The target is a PadR family transcriptional regulator from a Candidatus Bathyarchaeota archaeon.

Target sequence: MKPELKPTVQERSLKAFLDLAILCALTDHPMTGYEINRLFLKKHRIFIGPSTIYSKLTSMERKGWIECIRNKAGRVYGLTEKGRKIAAKMADITREIQGFIRIMLKCRD

Starting binder sequence: MKVSEFAREVVRRVKERLGVTVELEPVEFQGEEAPAIHLMGPYYFVLAGDKVYAYNAEEDKGFEISPEEALQDIDAYLEYVELNQ

Predicted complex (target, then binder):
Amino acid sequence: MKPELKPTVQERSLKAFLDLAILCALTDHPMTGYEINRLFLKKHRIFIGPSTIYSKLTSMERKGWIECIRNKAGRVYGLTEKGRKIAAKMADITREIQGFIRIMLKCRD
Amino acid sequence: MKVSEFAREVVRRVKERLGVTVELEPVEFQGEEAPAIHLMGPYYFVLAGDKVYAYNAEEDKGFEISPEEALQDIDAYLEYVELNQ
């Protein structure tokens, strides 16, 4: 049960922007780390390691972007007001990322 | 649930879904050797001190999670493996 890890550009990109992807996921409704990863699996066919998800959620909670709203059988995370404001700017954030990536990866003589 | 029950349930689910037997591997965790379930790449569930940790061996970072949460994570992993076969 140990498949080879073959990171694609899509996998690397999801990991690089994981906090933003989690923000987008949580705009629909609060989710556990499991539910977030299952969403990524269904939408992108990507599995993020559980420790990576939990590390990112911890970081985002410390930044005040998300909050834990339940801790009974697991942790359920939802957006704070600050998190919602960042998510509302996602179109602008995406444009900035695209612009920088085009410059960063431009290969010429 | 207890850590021993978690380990048995993981073995059962992996065998049922993938037809393979999970082996517990020793890993160094917090300066001590502990049994662990390897998922993929650097990712493990470490069984230490009656607790389950989601562990990344590459970063040497572990996060305590409940056995129930870990079983859900196992289910997501199994679904991923099935979709990539």
């Amino acid at each position: 049960m140990k498949p080879e890890l073959k990171p694609t550009v899509q996998e690397r990109s999801l990991k690089a922007f994981l906090d933003l992807a989690i923000l987008c996921a949580l705009t629909d409704h609060p989710m556990t780390g499991y539910e977030i990863n299952r969403l990524f699996l269904k939408k992108h066919r990507i599995f993020i390691g559980p420790s990576t998800i939990y590390s990112k959620l911890t970081s985002m909670e410390r930044k005040g972007w998300i909050e834990c709203i339940r801790n009974k059988a697991g942790r359920v995370y939802g957006l704070t007001e600050k998190g919602r404001k960042i998510a509302a700017k996602m179109a602008d954030i995406t444009r900035e990322i695209q612009g920088f990536i085009r410059i960063m990866l431009k290969c010429r003589d | 649930m207890k850590v021993s029950e978690f380990a048995r349930e993981v073995v059962r689910r992996v065998k049922e879904r993938l037809g393979v037997t999970v082996e517990l591997e020793p890993v160094e965790f917090q300066g001590e050797e502990a049994p662990a379930i390897h998922l993929m790449g650097p990712y493990y569930f470490v069984l230490a001190g009656d607790k389950v940790y989601a562990y990344n061996a590459e970063e040497d970072k572990g996060f305590e999670i409940s056995p129930e949460e870990a079983l859900q994570d196992i289910d997501a992993y199994l679904e991923y493996v099935e979709l990539n076969q």

All structures and outcomes here are computed rather than measured, so real binding may differ.

## Glutamate at 73

What does Asp73Glu do to the binder? The modelled interface deteriorates, and the starting design remains the parent sequence. Asp73, in the binder's second helix, rests on target Pro50 and hydrogen-bonds to target Tyr54. Glutamate yields no reliable placement, perhaps because its extra carbon misaligns that bond.

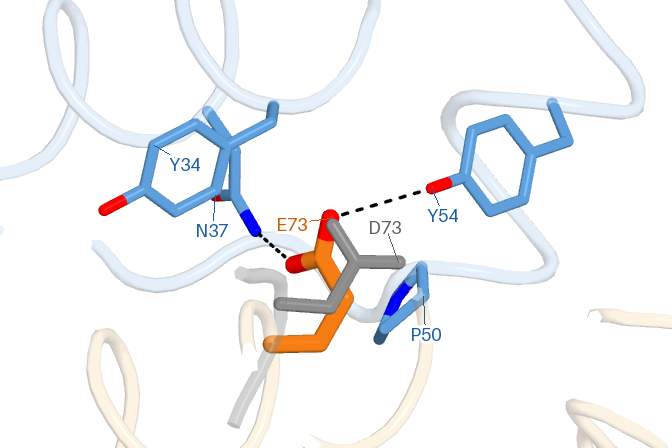
Asp73Glu near target Tyr34, Asn37, Pro50 and Tyr54, with the old side chain gray, the new one orange and target residues blue. Dashes in these pictures mark polar contacts in a single prediction; the description keeps to bonds found in a majority of the models.

## Aspartate at 63

How does Phe63Asp fare? It worsens the modelled interface. From the binder's fifth strand, Phe63 covers Ser51, Tyr54 and Ser55 on a target helix. A short, charged aspartate probably cannot replace that broad ring, and the docking becomes uncertain.

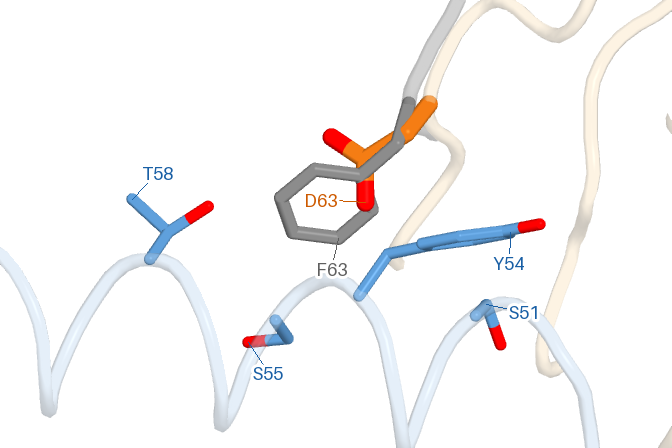
Phe63Asp with target Ser51, Tyr54, Ser55 and Thr58.

## Tyrosine at 54

What about Ala54Tyr? The modelled interface deteriorates. The binder's Ala54, on the fourth strand, tucks its methyl group against target Pro50, Ser51 and Tyr54. With tyrosine the model finds no convincing arrangement, suggesting too little room for a ring.

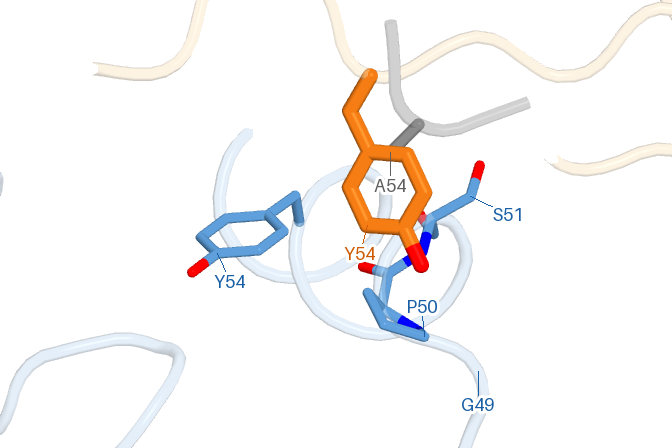
Ala54Tyr beside target Gly49, Pro50, Ser51 and Tyr54.

## Arginine at 72

Does Gln72Arg make a difference? Yes, the modelled interface suffers. Gln72 leans from the binder's second helix onto target Tyr34. Arginine adds length and positive charge, and the complex becomes doubtful, though that one contact does not explain why.

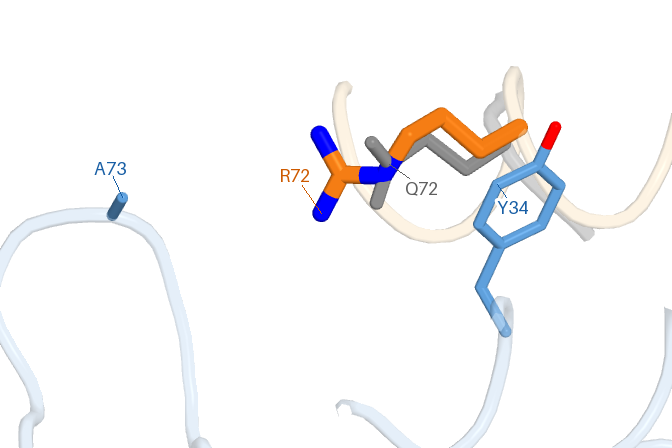
Gln72Arg near target Tyr34 and Ala73.

## Aspartate at 69

What follows from Glu69Asp? The modelled interface deteriorates. Glu69, also in the second helix, touches target Gly74 and hydrogen-bonds to the backbone of target Arg75. Aspartate keeps the charge but may be too short to reach, and no dependable docking emerges.

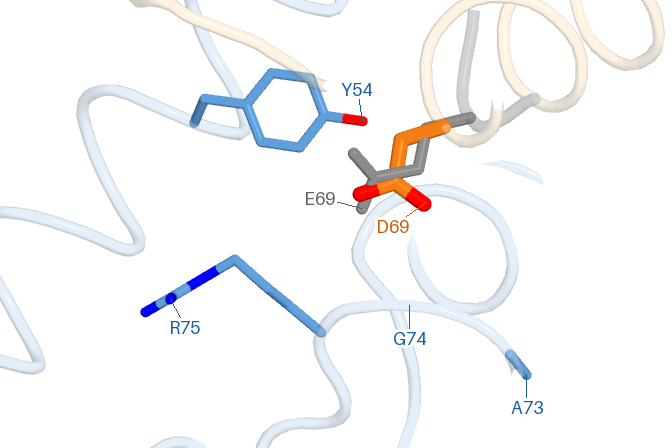
Glu69Asp with target Tyr54, Ala73, Gly74 and Arg75.

## Aspartate at 39

How does the complex respond to Leu39Asp? Its modelled interface gets worse. Leu39, on the binder's second strand, makes a nonpolar contact with target Pro50. Burying a charge there is probably costly, and the binder's position becomes unclear.

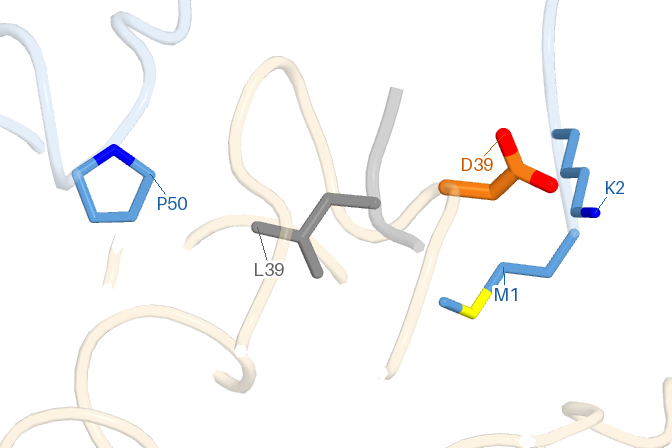
Leu39Asp laid onto the parent's pose, with target Met1, Lys2 and Pro50.

## Histidine at 73

What happens with Asp73His? The modelled interface improves, and this design becomes the parent sequence. Histidine keeps aspartate's contact with target Pro50 and its hydrogen bond to target Tyr54, while also packing against Tyr34 and Tyr54. A flat, polar ring appears to suit this aromatic patch.

Nearby, binder Glu69 gains contact with target Tyr34 and hydrogen bonds to its backbone and to Tyr54, although binder Ala76 loses touch with Tyr34.

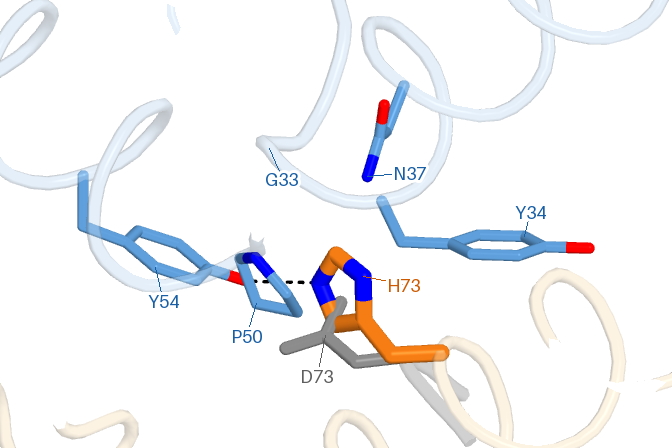
Asp73His among target Gly33, Tyr34, Asn37, Pro50 and Tyr54.

## Phenylalanine at 77

What is the effect of Tyr77Phe? The modelled interface deteriorates. Either ring, projecting from the binder's second helix, meets target Phe47, but without the hydroxyl the binder shifts. Its Ala54 leaves target Tyr54, and its Glu69 loses both packing and the backbone hydrogen bond with target Tyr34. The contacts do not show why the hydroxyl matters.

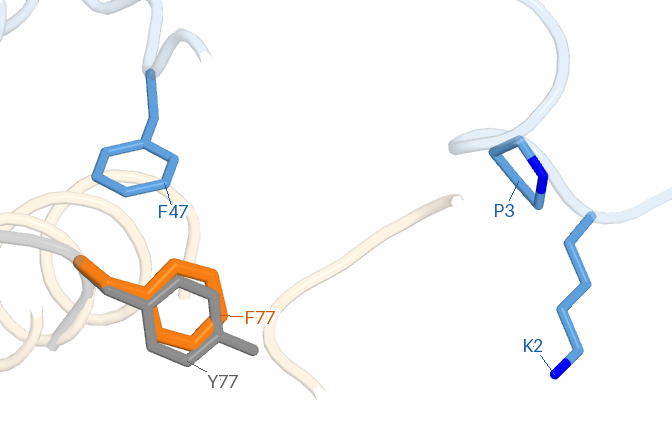
Tyr77Phe near target Lys2, Pro3 and Phe47.

## Glycine at 54

How does Ala54Gly turn out? The modelled interface deteriorates sharply. Glycine removes the methyl group lying against target Pro50, Ser51 and Tyr54, and no trustworthy complex results. It may both leave a gap and loosen the binder's strand.

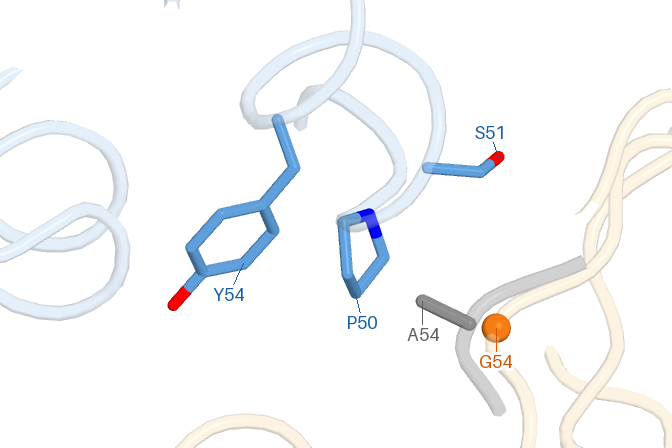
Ala54Gly with target Pro50, Ser51 and Tyr54.

## Phenylalanine at 43

What comes of Tyr43Phe? The modelled interface improves, so the substitution joins His73 in the parent sequence. On the binder's third strand, tyrosine touches target Gly49 and hydrogen-bonds to target Thr52, whereas phenylalanine packs against both. A hydrogen bond must repay the cost of shedding water, and a plain ring may be the better trade here.

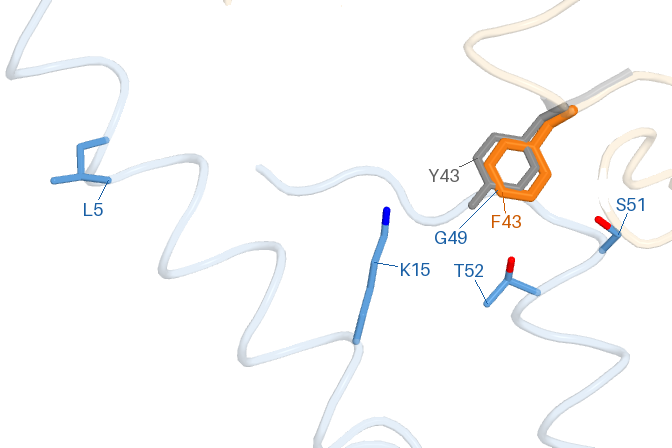
Tyr43Phe near target Leu5, Lys15, Gly49, Ser51 and Thr52.

## Isoleucine at 54

Where does Ala54Ile lead? To a much poorer modelled interface, with no settled binding position. Isoleucine is nonpolar like alanine, but its branched side chain probably crowds target Pro50, Ser51 and Tyr54.

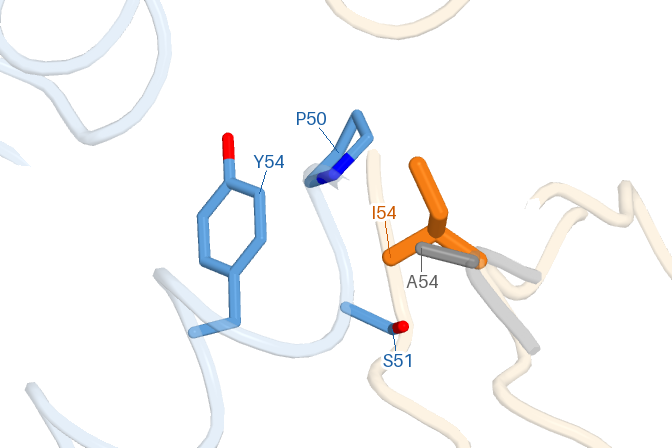
Ala54Ile beside target Pro50, Ser51 and Tyr54.

## Glutamine at 39

And Leu39Gln? The modelled interface deteriorates markedly, and the docking is again unreliable. Glutamine is uncharged, so together with aspartate it suggests that polarity itself is unwelcome where leucine meets target Pro50.

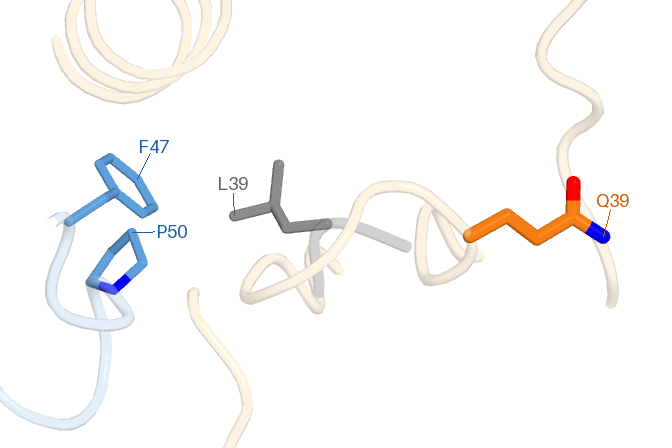
Leu39Gln laid onto the parent's pose, with target Phe47 and Pro50.

## Tryptophan at 63

What does Phe63Trp bring? A large decline in the modelled interface, with the binder no longer placed convincingly. Tryptophan is aromatic, but its double ring may not fit phenylalanine's seat on target Ser51, Tyr54 and Ser55. Given the aspartate result, both size and chemistry seem to matter.

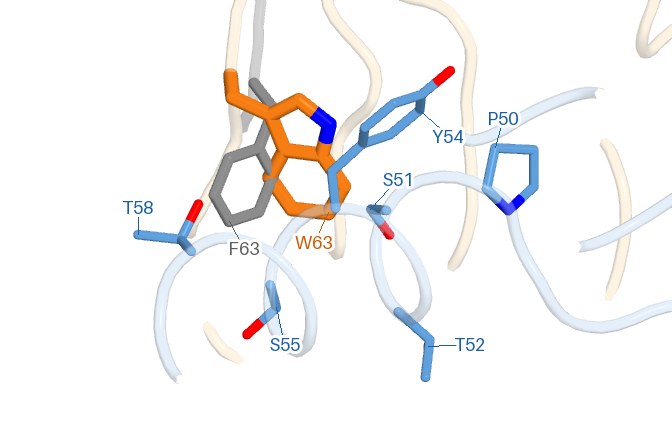
Phe63Trp laid onto the parent's pose, with target Pro50, Ser51, Thr52, Tyr54, Ser55 and Thr58.

## Methionine at 54

How does Ala54Met compare with the parent sequence? Its modelled interface is far worse, and its placement uncertain. Even a flexible, unbranched side chain seems too large for alanine's niche against target Pro50, Ser51 and Tyr54.

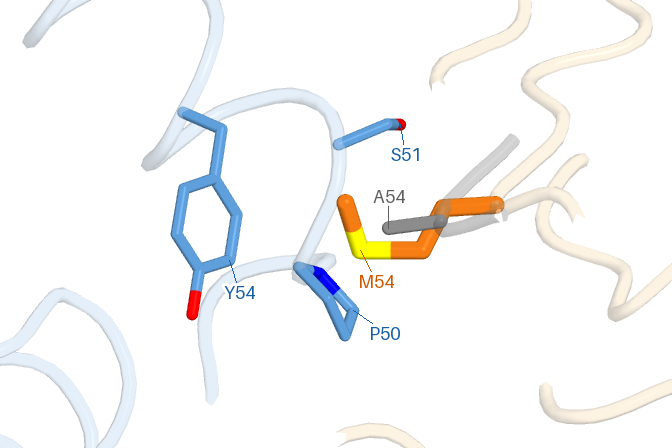
Ala54Met with target Pro50, Ser51 and Tyr54.

## Phenylalanine at 77, revisited

What does Tyr77Phe do now that the binder carries Phe43? The modelled interface deteriorates steeply. Earlier the ring stayed on target Phe47 while the binder shifted, but here no credible arrangement appears. Both designs favor tyrosine, for reasons the contacts leave open.

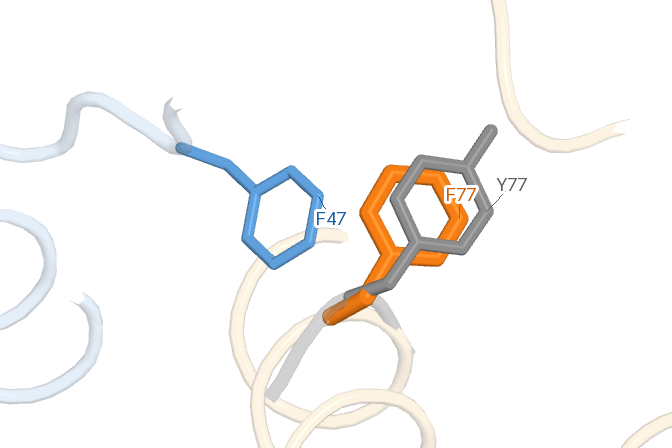
Tyr77Phe laid onto the parent's pose, with target Phe47.

## Proline at 66

What changes with Ser66Pro? The modelled interface improves greatly, and the parent sequence takes on the proline. Serine, in the binder loop before the second helix, only grazes target Ala73, while proline sits against Gly74 in that same target loop. Proline also restricts the backbone, which may steady the approach to the helix carrying Glu69 and His73.

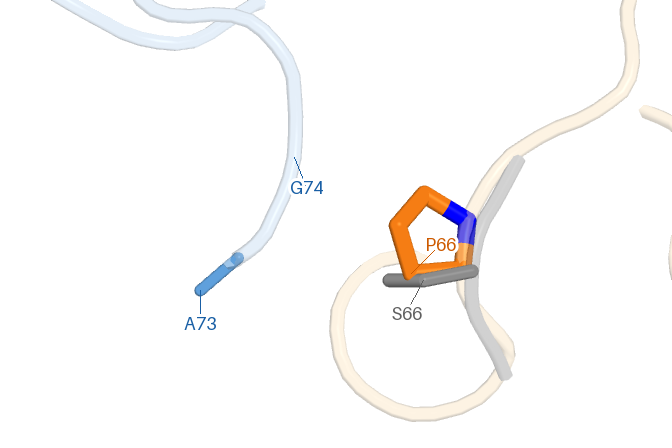
Ser66Pro beside target Ala73 and Gly74.

## Glutamate at 61

What is the result of Lys61Glu? The modelled interface improves, and this substitution is kept too. From the binder's fifth strand, lysine and glutamate alike merely brush target Ser51 and Ser55, so direct contacts do not explain the gain. The target is rich in lysine and arginine, and a more negative binder may complement it.

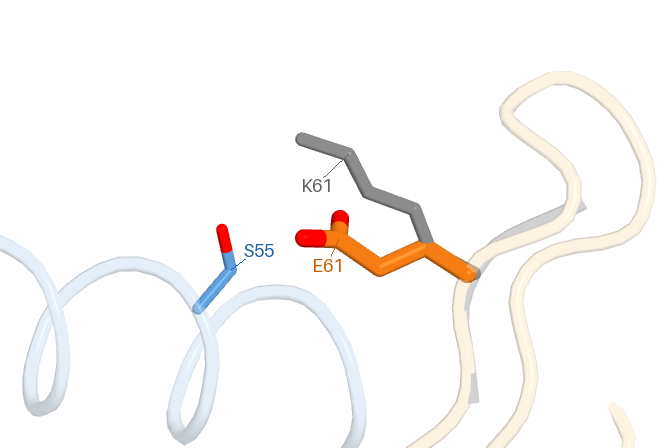
Lys61Glu near target Ser55.

## Glycine at 54, revisited

How does Ala54Gly fare in the updated parent sequence? The modelled interface deteriorates substantially. This time the binder docks, but glycine loses alanine's contacts with target Pro50 and Tyr54 and scarcely reaches Ser51. Binder His73 also loses contact with target Asn37. The methyl group appears to fill a space that matters.

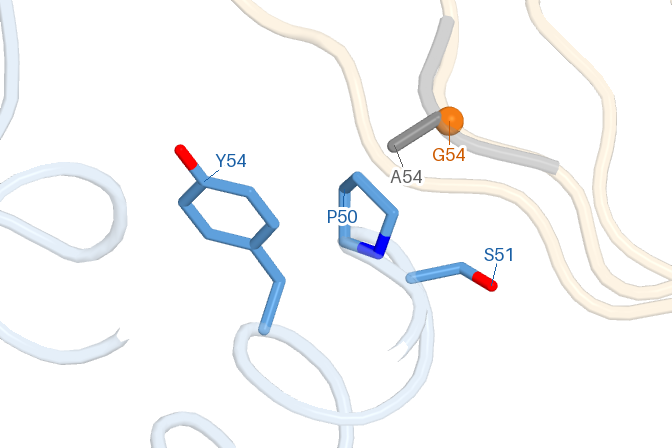
Ala54Gly against target Pro50, Ser51 and Tyr54.

## What the target wants

The best design combines Tyr43Phe, Lys61Glu, Ser66Pro and Asp73His. Its modelled interface is confidently predicted and far better than the starting one.

Its sequence: MKVSEFAREVVRRVKERLGVTVELEPVEFQGEEAPAIHLMGPFYFVLAGDKVYAYNAEEDEGFEIPPEEALQHIDAYLEYVELNQ

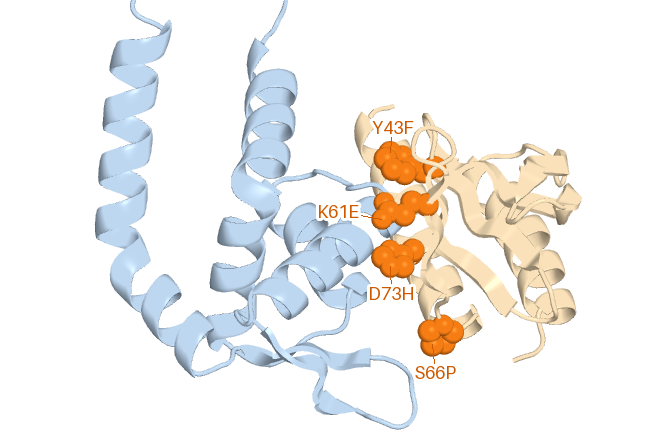
The whole final complex, with the target pale blue, the binder pale orange and the side chains that differ from the start as orange spheres.

The predictions favor close, nonpolar cover for the target's Gly49 to Ser55 stretch, supplied by binder Leu39, Phe43, Ala54 and Phe63, with the untested Phe45 and Ile65 alongside. Position 54 is strict, as alanine outperforms both glycine and every larger residue tried.

Around target Tyr34 and Tyr54, they favor side chains that both pack and hydrogen-bond, namely binder His73 and Glu69, with Gln72 beside them. Pro66 suits the target loop at Gly74, and glutamate is preferred over lysine at binder position 61. Binder Tyr77 meets target Phe47, as do the untested Met40, Ala76 and Tyr80, while binder Glu79, also untested, forms a salt bridge with target Arg38.

In the binder, the predictions argue against polar residues at 39, resizing Ala54, aspartate or tryptophan at 63, shortening Glu69, arginine at 72, acidic residues at 73 and removing the hydroxyl of Tyr77.